# Side-chain swaps in a minibinder against a Giardia fibroblast growth factor family protein

The target was a fibroblast growth factor family protein from Giardia, possibly a single domain of it.

Target sequence: MIELANRALIRLRSCNTGKYLRIMRTGEVNATGGKGPDAVFIVHRIDANHIKLNSAESTKYWLRVDPNGEIHTDGNSGQASRFVVKHDSRFNISLSPVECLDWHLGATRTGVVPPCTNVTSGRDGRFIVERVESWPTNY

Starting binder sequence: MTEEERKQVEEMLKILKAGEKTMPKEEAVELYKKIDDVMDLEEFVNFMKSVHKKHPSLFKTLNKLNDLLNKMQ

Co-folded model of the target and the binder:
Amino acid sequence: MIELANRALIRLRSCNTGKYLRIMRTGEVNATGGKGPDAVFIVHRIDANHIKLNSAESTKYWLRVDPNGEIHTDGNSGQASRFVVKHDSRFNISLSPVECLDWHLGATRTGVVPPCTNVTSGRDGRFIVERVESWPTNY
Amino acid sequence: MTEEERKQVEEMLKILKAGEKTMPKEEAVELYKKIDDVMDLEEFVNFMKSVHKKHPSLFKTLNKLNDLLNKMQ
Repeated sequence: MIELANRALIRLRSCNTGKYLRIMRTGEVNATGGKGPDAVFIVHRIDANHIKLNSAESTKYWLRVDPNGEIHTDGNSGQASRFVVKHDSRFNISLSPVECLDWHLGATRTGVVPPCTNVTSGRDGRFIVERVESWPTNY
Repeated sequence: MTEEERKQVEEMLKILKAGEKTMPKEEAVELYKKIDDVMDLEEFVNFMKSVHKKHPSLFKTLNKLNDLLNKMQ
């Protein structure tokens, strides 16, 4: 089982699109990314199963889930920026907001990141964790 | 981070590079602890970019070995 340690540099490849979750410099979140810089996340470990996710390209951006399940990038130290990590296998994970474990960070087949309320524990709510092995230069 | 802290991190990196093939795990854990103590996120990103540019094999190894930090808690 892969451990998501503090300061780990990772990518999250959507099982639904085969492409990477990213926070664009504009703050837009989608799952249509390649292995460019905006798909690199810094993991912040809160405890054994809780993490926060920061954009390595734009360190002001942290993923947050609002009360309606919508994804934003203005995360902070609060509970809305924390995700519970669940492993289906060594590299296959789901990410649920800590306040609602039935919700999932995910992606539609077209790479839209929908409200977490609309994402199942199936393929649309699963990611493959990949360690960053070389720093991407430009997209 | 202060200039003294930067020099400490750079020395720890030199030691890690020198022992890269023999003893990376403990040295990597100590480096990541120091990074957590003295660097903000922007400094961390710039540091890791520099490591990647100067020592690409070490960058890959270092990012894999950060898993040991969870065992230290």

All structures and effects on binding described here were predicted by computer, and none was measured.

## Step 1: Phe59Gln

Phe59Gln was strongly disfavored by the calculation relative to the starting design, which remained the baseline. In the binder's fourth helix, Phe59 had rested against the target's Leu9 and the loop running from Val132 to Trp135. With glutamine there, the binder could not be placed reliably. A flexible, polar amide was probably a poor substitute for a broad ring between that strand and loop.

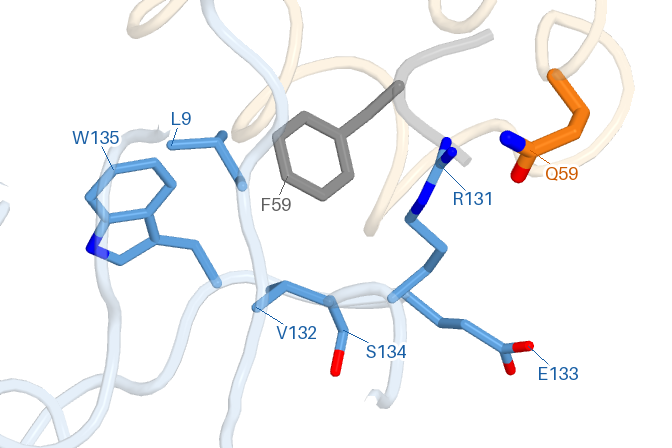
Phe59Gln laid onto the baseline pose near target Leu9 and Arg131 through Trp135, with the old side chain in gray, the new one in orange and target residues in blue. The close-ups each come from a single predicted structure, whose polar contacts are dashed; a bond that most other predictions lack is treated as absent in the text.

## Step 2: Leu41Phe

The calculation heavily disfavored Leu41Phe, and the baseline stood. Leu41, in the binder's third helix, had lain against the target's His44, Thr59 and Trp62. The variant had no dependable binding mode to inspect, but the larger, rigid ring may have been too bulky for this spot.

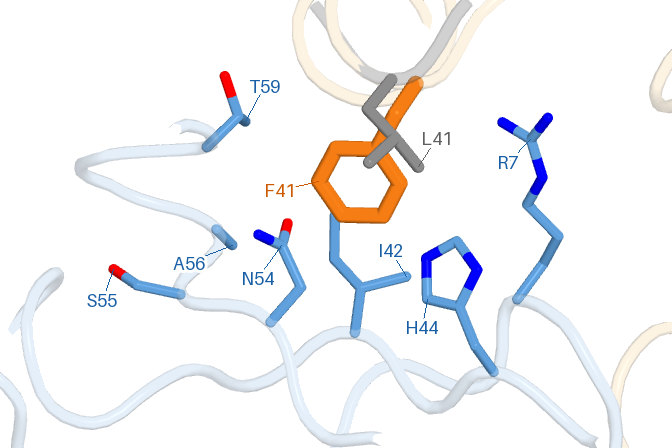
Leu41Phe laid onto the baseline pose, near target Arg7, Ile42, His44, Asn54 and Thr59.

## Step 3: Tyr32Phe

Tyr32Phe was disfavored by the calculation and was not kept. Tyr32, in the binder's second helix, had leaned on the target's Arg7, whereas phenylalanine made no lasting contact with the target. Binder Asp36 moved closer against Arg7 and the third helix traded some partners, while binder Phe59 and Lys60 lost close contact with target Val132 and Glu133, respectively. Since only a hydroxyl had been removed, its reach or polarity seemed to matter beside the arginine.

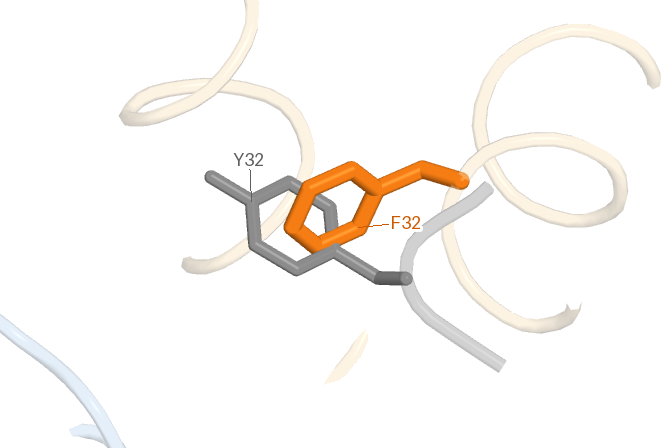
Tyr32Phe with the baseline binder laid onto the new pose, and no target residue near enough to be drawn.

## Step 4: Val45Gln

Val45Gln was discarded after the calculation disfavored it by a wide margin. From the binder's third helix, Val45 had nestled against the target's Ala56 and Trp135. Glutamine left the arrangement of the complex uncertain, plausibly because a longer, polar side chain fitted poorly between a methyl group and an indole ring.

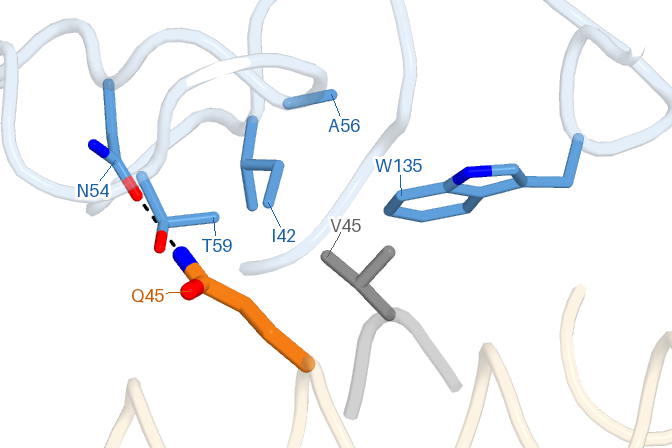
Val45Gln among target Ile42, Asn54, Ala56, Thr59 and Trp135.

## Step 5: Tyr32Met

The calculation disfavored Tyr32Met, so tyrosine stayed. Instead of resting on the target's Arg7, methionine only grazed the neighboring Asn6. Binder Leu41, Lys60 and Asn66 also drew back from target Thr59, Glu133 and Ala8, respectively. Neither methionine nor phenylalanine had held the arginine contact, which suggested that hydrophobic bulk alone could not replace tyrosine's hydroxyl-bearing ring.

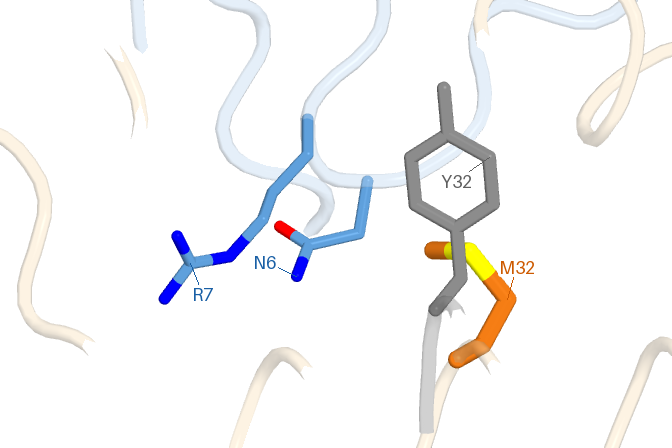
Tyr32Met beside target Asn6 and Arg7.

## Step 6: Phe59Ala

Phe59Ala was sharply disfavored by the calculation, leaving the baseline unchanged. Only a methyl group remained where the binder's ring had spanned the target's Leu9 and the Val132 to Trp135 loop, and no trustworthy complex emerged. Alanine is nonpolar and suits helices, so the likely problem was the loss of contact surface.

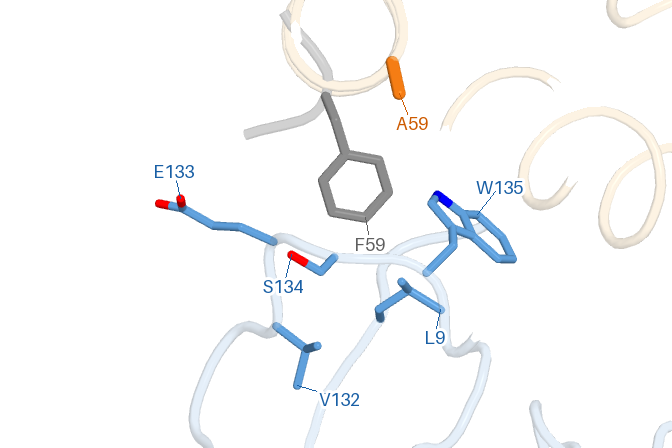
Phe59Ala facing target Leu9 and Val132 through Trp135.

## Step 7: Phe44Leu

For Phe44Leu, the calculation strongly disfavored the variant, and it was dropped. Phe44, in the binder's third helix, had sat against Arg7, Leu9 and Ile42 on the target's strands. With leucine, the binder's position could not be established. Leucine preserved hydrophobicity, but probably lacked the reach and the flat aromatic face that can suit an arginine flanked by aliphatic residues.

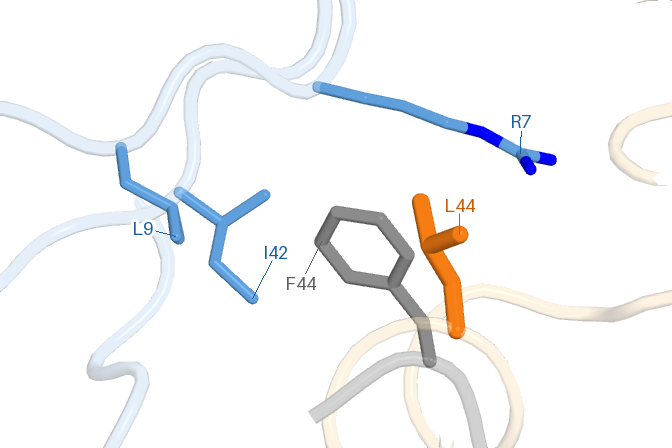
Phe44Leu next to target Arg7, Leu9 and Ile42.

## Step 8: Asp36Glu

Although it kept the charge, Asp36Glu was disfavored by the calculation and set aside. Asp36, in the binder's second helix, had formed a salt bridge with the target's Arg7. Glutamate still lay against that arginine and hydrogen-bonded to it through its own backbone, but the salt bridge was gone. The extra methylene may have carried the carboxylate out of position.

Elsewhere, binder Lys49 gained a salt bridge with target Glu57, and binder His52 a hydrogen bond to target Ser134. These apparently did not offset the losses, which included binder Phe44's contact with target Ile42 and binder Phe59's with Ser134.

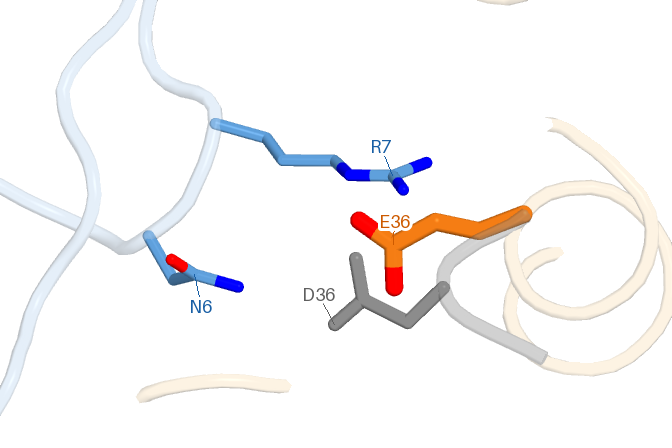
Asp36Glu alongside target Asn6 and Arg7.

## Step 9: Met39Ala

The calculation came out heavily against Met39Ala, and the baseline was retained. Met39, in the loop between the binder's second and third helices, had hydrogen-bonded to the target's Arg7 through its backbone. Alanine could in principle do the same, so the contacts did not explain why the variant lacked a credible binding mode. The methionine side chain may have supported the loop's shape.

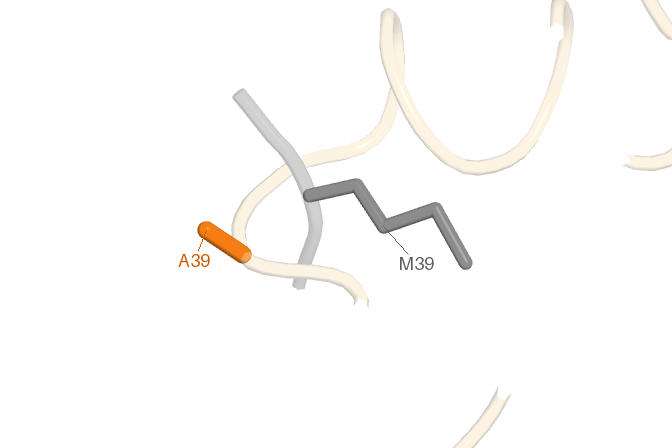
Met39Ala laid onto the baseline pose, with no target residue within drawing range.

## Step 10: Lys49Asn

Lys49Asn was strongly disfavored by the calculation and went no further. Lys49, in the binder's third helix, had lain against the target's Trp135, and the asparagine variant could not be positioned with confidence. Lysine's long chain and positive charge both suit an indole ring. Asparagine offered neither and is also a poorer helix former, so several causes were possible.

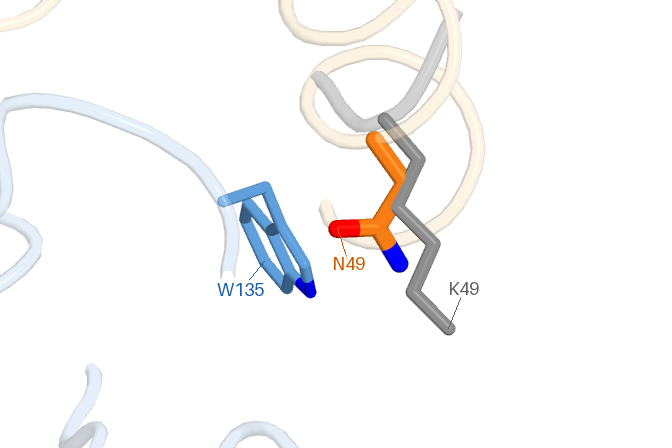
Lys49Asn laid onto the baseline pose beside target Trp135.

## Step 11: Asn63Phe

The calculation disfavored Asn63Phe by a large margin, and asparagine was kept. In the binder's fourth helix, Asn63 had touched the target's Leu9 and hydrogen-bonded to the backbones of Leu9 and Val132, while its own backbone bonded to target Arg131. No reliable complex was obtained with phenylalanine. The ring could not reproduce the amide's hydrogen bonds and probably crowded the target's main chain.

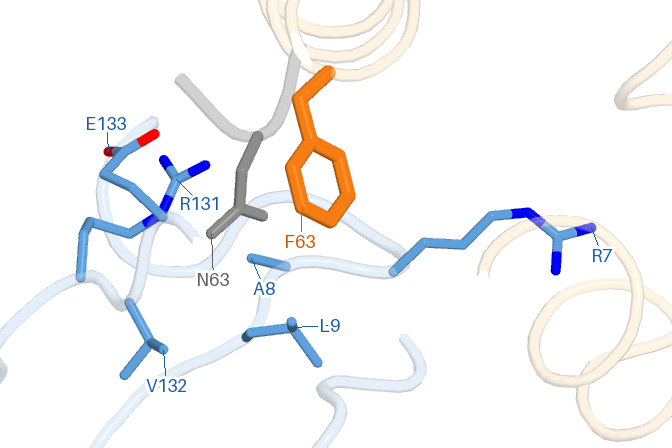
Asn63Phe near target Arg7 through Leu9 and Arg131 through Glu133.

## Step 12: Phe59Ile

Phe59Ile was heavily disfavored by the calculation, so the starting design was still the baseline. The binder's placement again became uncertain once the ring against the target's Leu9 and the Val132 to Trp135 loop was removed. Polar glutamine, small alanine and branched, hydrophobic isoleucine had all fared poorly, pointing to a need for the size and flat shape of phenylalanine.

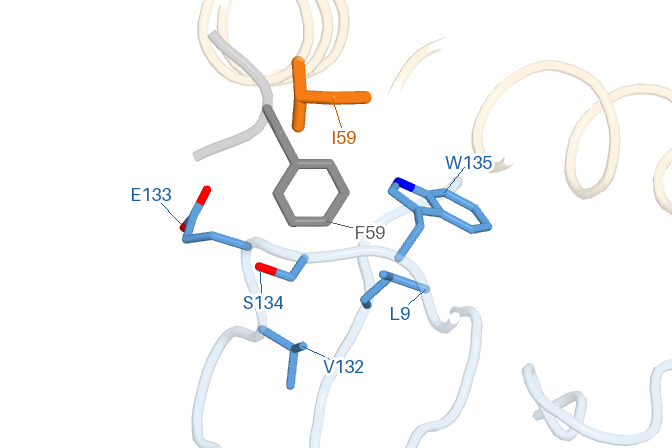
Phe59Ile opposite target Leu9 and Val132 through Trp135.

## Step 13: Leu41Asp

Leu41Asp was strongly favored by the calculation and became the new baseline. Binder Leu41 had offered only nonpolar contact to the target's His44, Thr59 and Trp62. Aspartate gave up Trp62, kept Thr59 and reached Ile42, while forming a salt bridge with target Arg7 and a hydrogen bond to His44. A short carboxylate seemed to satisfy polar partners that neither leucine nor phenylalanine could.

The wider interface shifted too. Binder Lys49 formed a salt bridge with target Glu57, and binder Asn66 and Asn70 hydrogen-bonded to the backbone of target Asn6. Binder Met48 loosened from target Leu9, and binder Phe59 from target Val132 and Ser134.

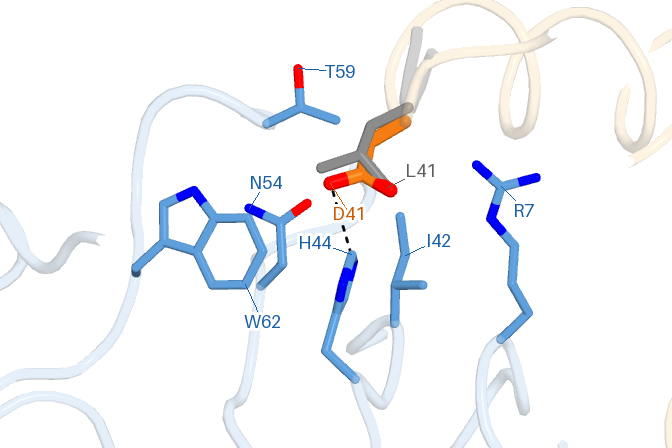
Leu41Asp surrounded by target Arg7, Ile42, His44, Asn54, Thr59 and Trp62.

## Step 14: Asn66Gly

Compared with the Asp41 baseline, Asn66Gly was disfavored by the calculation and was not adopted. Asn66, in the binder's fourth helix, had hydrogen-bonded to the backbone of the target's Asn6, whereas glycine merely brushed target Ala5. Binder Asn70 also lost its close fit against Asn6, although binder Met48 regained target Leu9. The missing hydrogen bond and glycine's tendency to loosen helices could both have contributed.

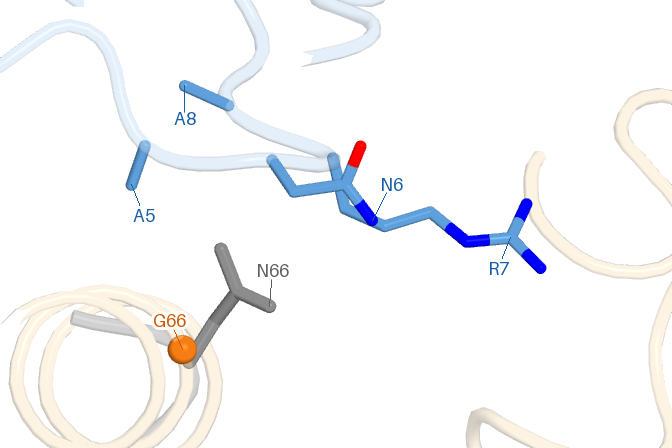
Asn66Gly by target Ala5, Asn6, Arg7 and Ala8.

## Step 15: Met48Phe

The calculation favored Met48Phe, which was carried forward with Asp41 as the baseline. Met48, in the binder's third helix, had been only in faint contact with the target's Leu9 and Trp135. Phenylalanine settled against Leu9, probably because its broader, stiffer side chain filled that nonpolar space better. Binder Phe59 recovered target Val132 and Ser134, and binder Lys60 closed in on target Glu133, though binder Phe44 lost target Ile42.

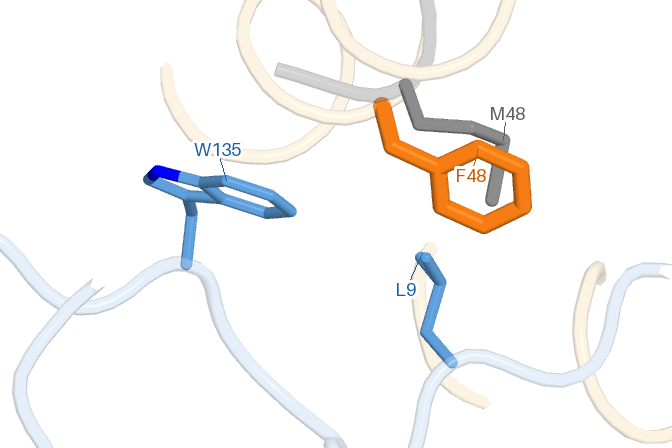
Met48Phe near target Leu9 and Trp135.

## Step 16: Asp40Asn

Asp40Asn was neither favored nor disfavored to any clear degree by the calculation, and the baseline stayed. In the binder loop just before the third helix, aspartate and asparagine both only skimmed the target's Arg7. Unlike Asp36 and Asp41, this acid had formed no salt bridge with it, which may be why its charge was dispensable.

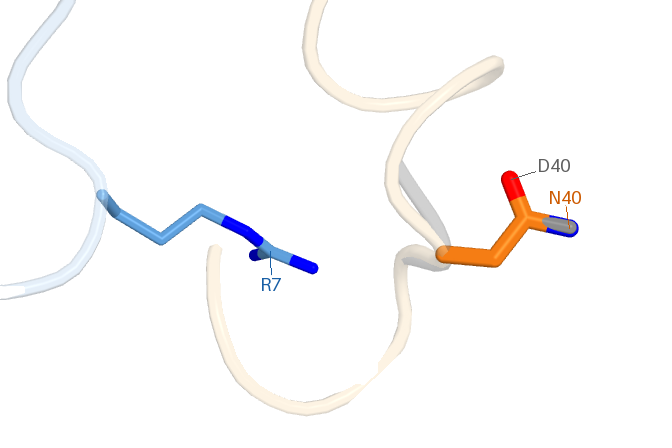
Asp40Asn in the vicinity of target Arg7.

## The final design

The best design overall carried Leu41Asp/Met48Phe. The calculation strongly favored it over the starting binder, and its interface was predicted with confidence.

Final binder sequence: MTEEERKQVEEMLKILKAGEKTMPKEEAVELYKKIDDVMDDEEFVNFFKSVHKKHPSLFKTLNKLNDLLNKMQ

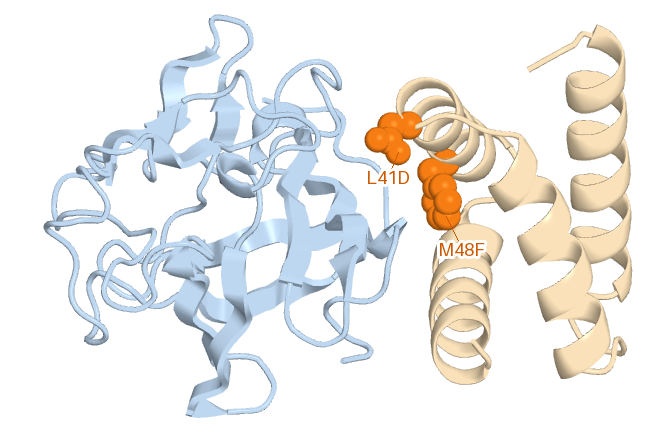
The whole final complex, with the target in pale blue, the binder in pale orange and the changed side chains, Asp41 and Phe48, as orange spheres.

## What the predictions favored against this target

Around the target's Arg7, the predictions favored short acids at binder positions 36 and 41, both forming salt bridges, with Asp41 also bonding to target His44. Tyrosine at binder position 32 and methionine at 39 were preferred to the replacements tried, while position 40 accepted a neutral amide.

Across the target's Leu9 and the Val132 to Trp135 loop, they favored phenylalanine at binder positions 44, 48 and 59. Beside target Trp135, they preferred compact, nonpolar Val45 and long, positive Lys49, which also paired with target Glu57. Binder Asn63 and Asn66 supplied small amides for hydrogen bonds to the target's backbone. Binder His52, Lys60, Asp67 and Asn70 made further polar contacts but were never varied.

The swaps to avoid, by these predictions, were those that replaced the binder's interface rings with nonaromatic side chains, stripped Tyr32 of its hydroxyl, lengthened the acid at 36, put a bulky ring at 41 or 63, introduced a polar amide at 45, or cut back the side chains at 39, 49 or 66.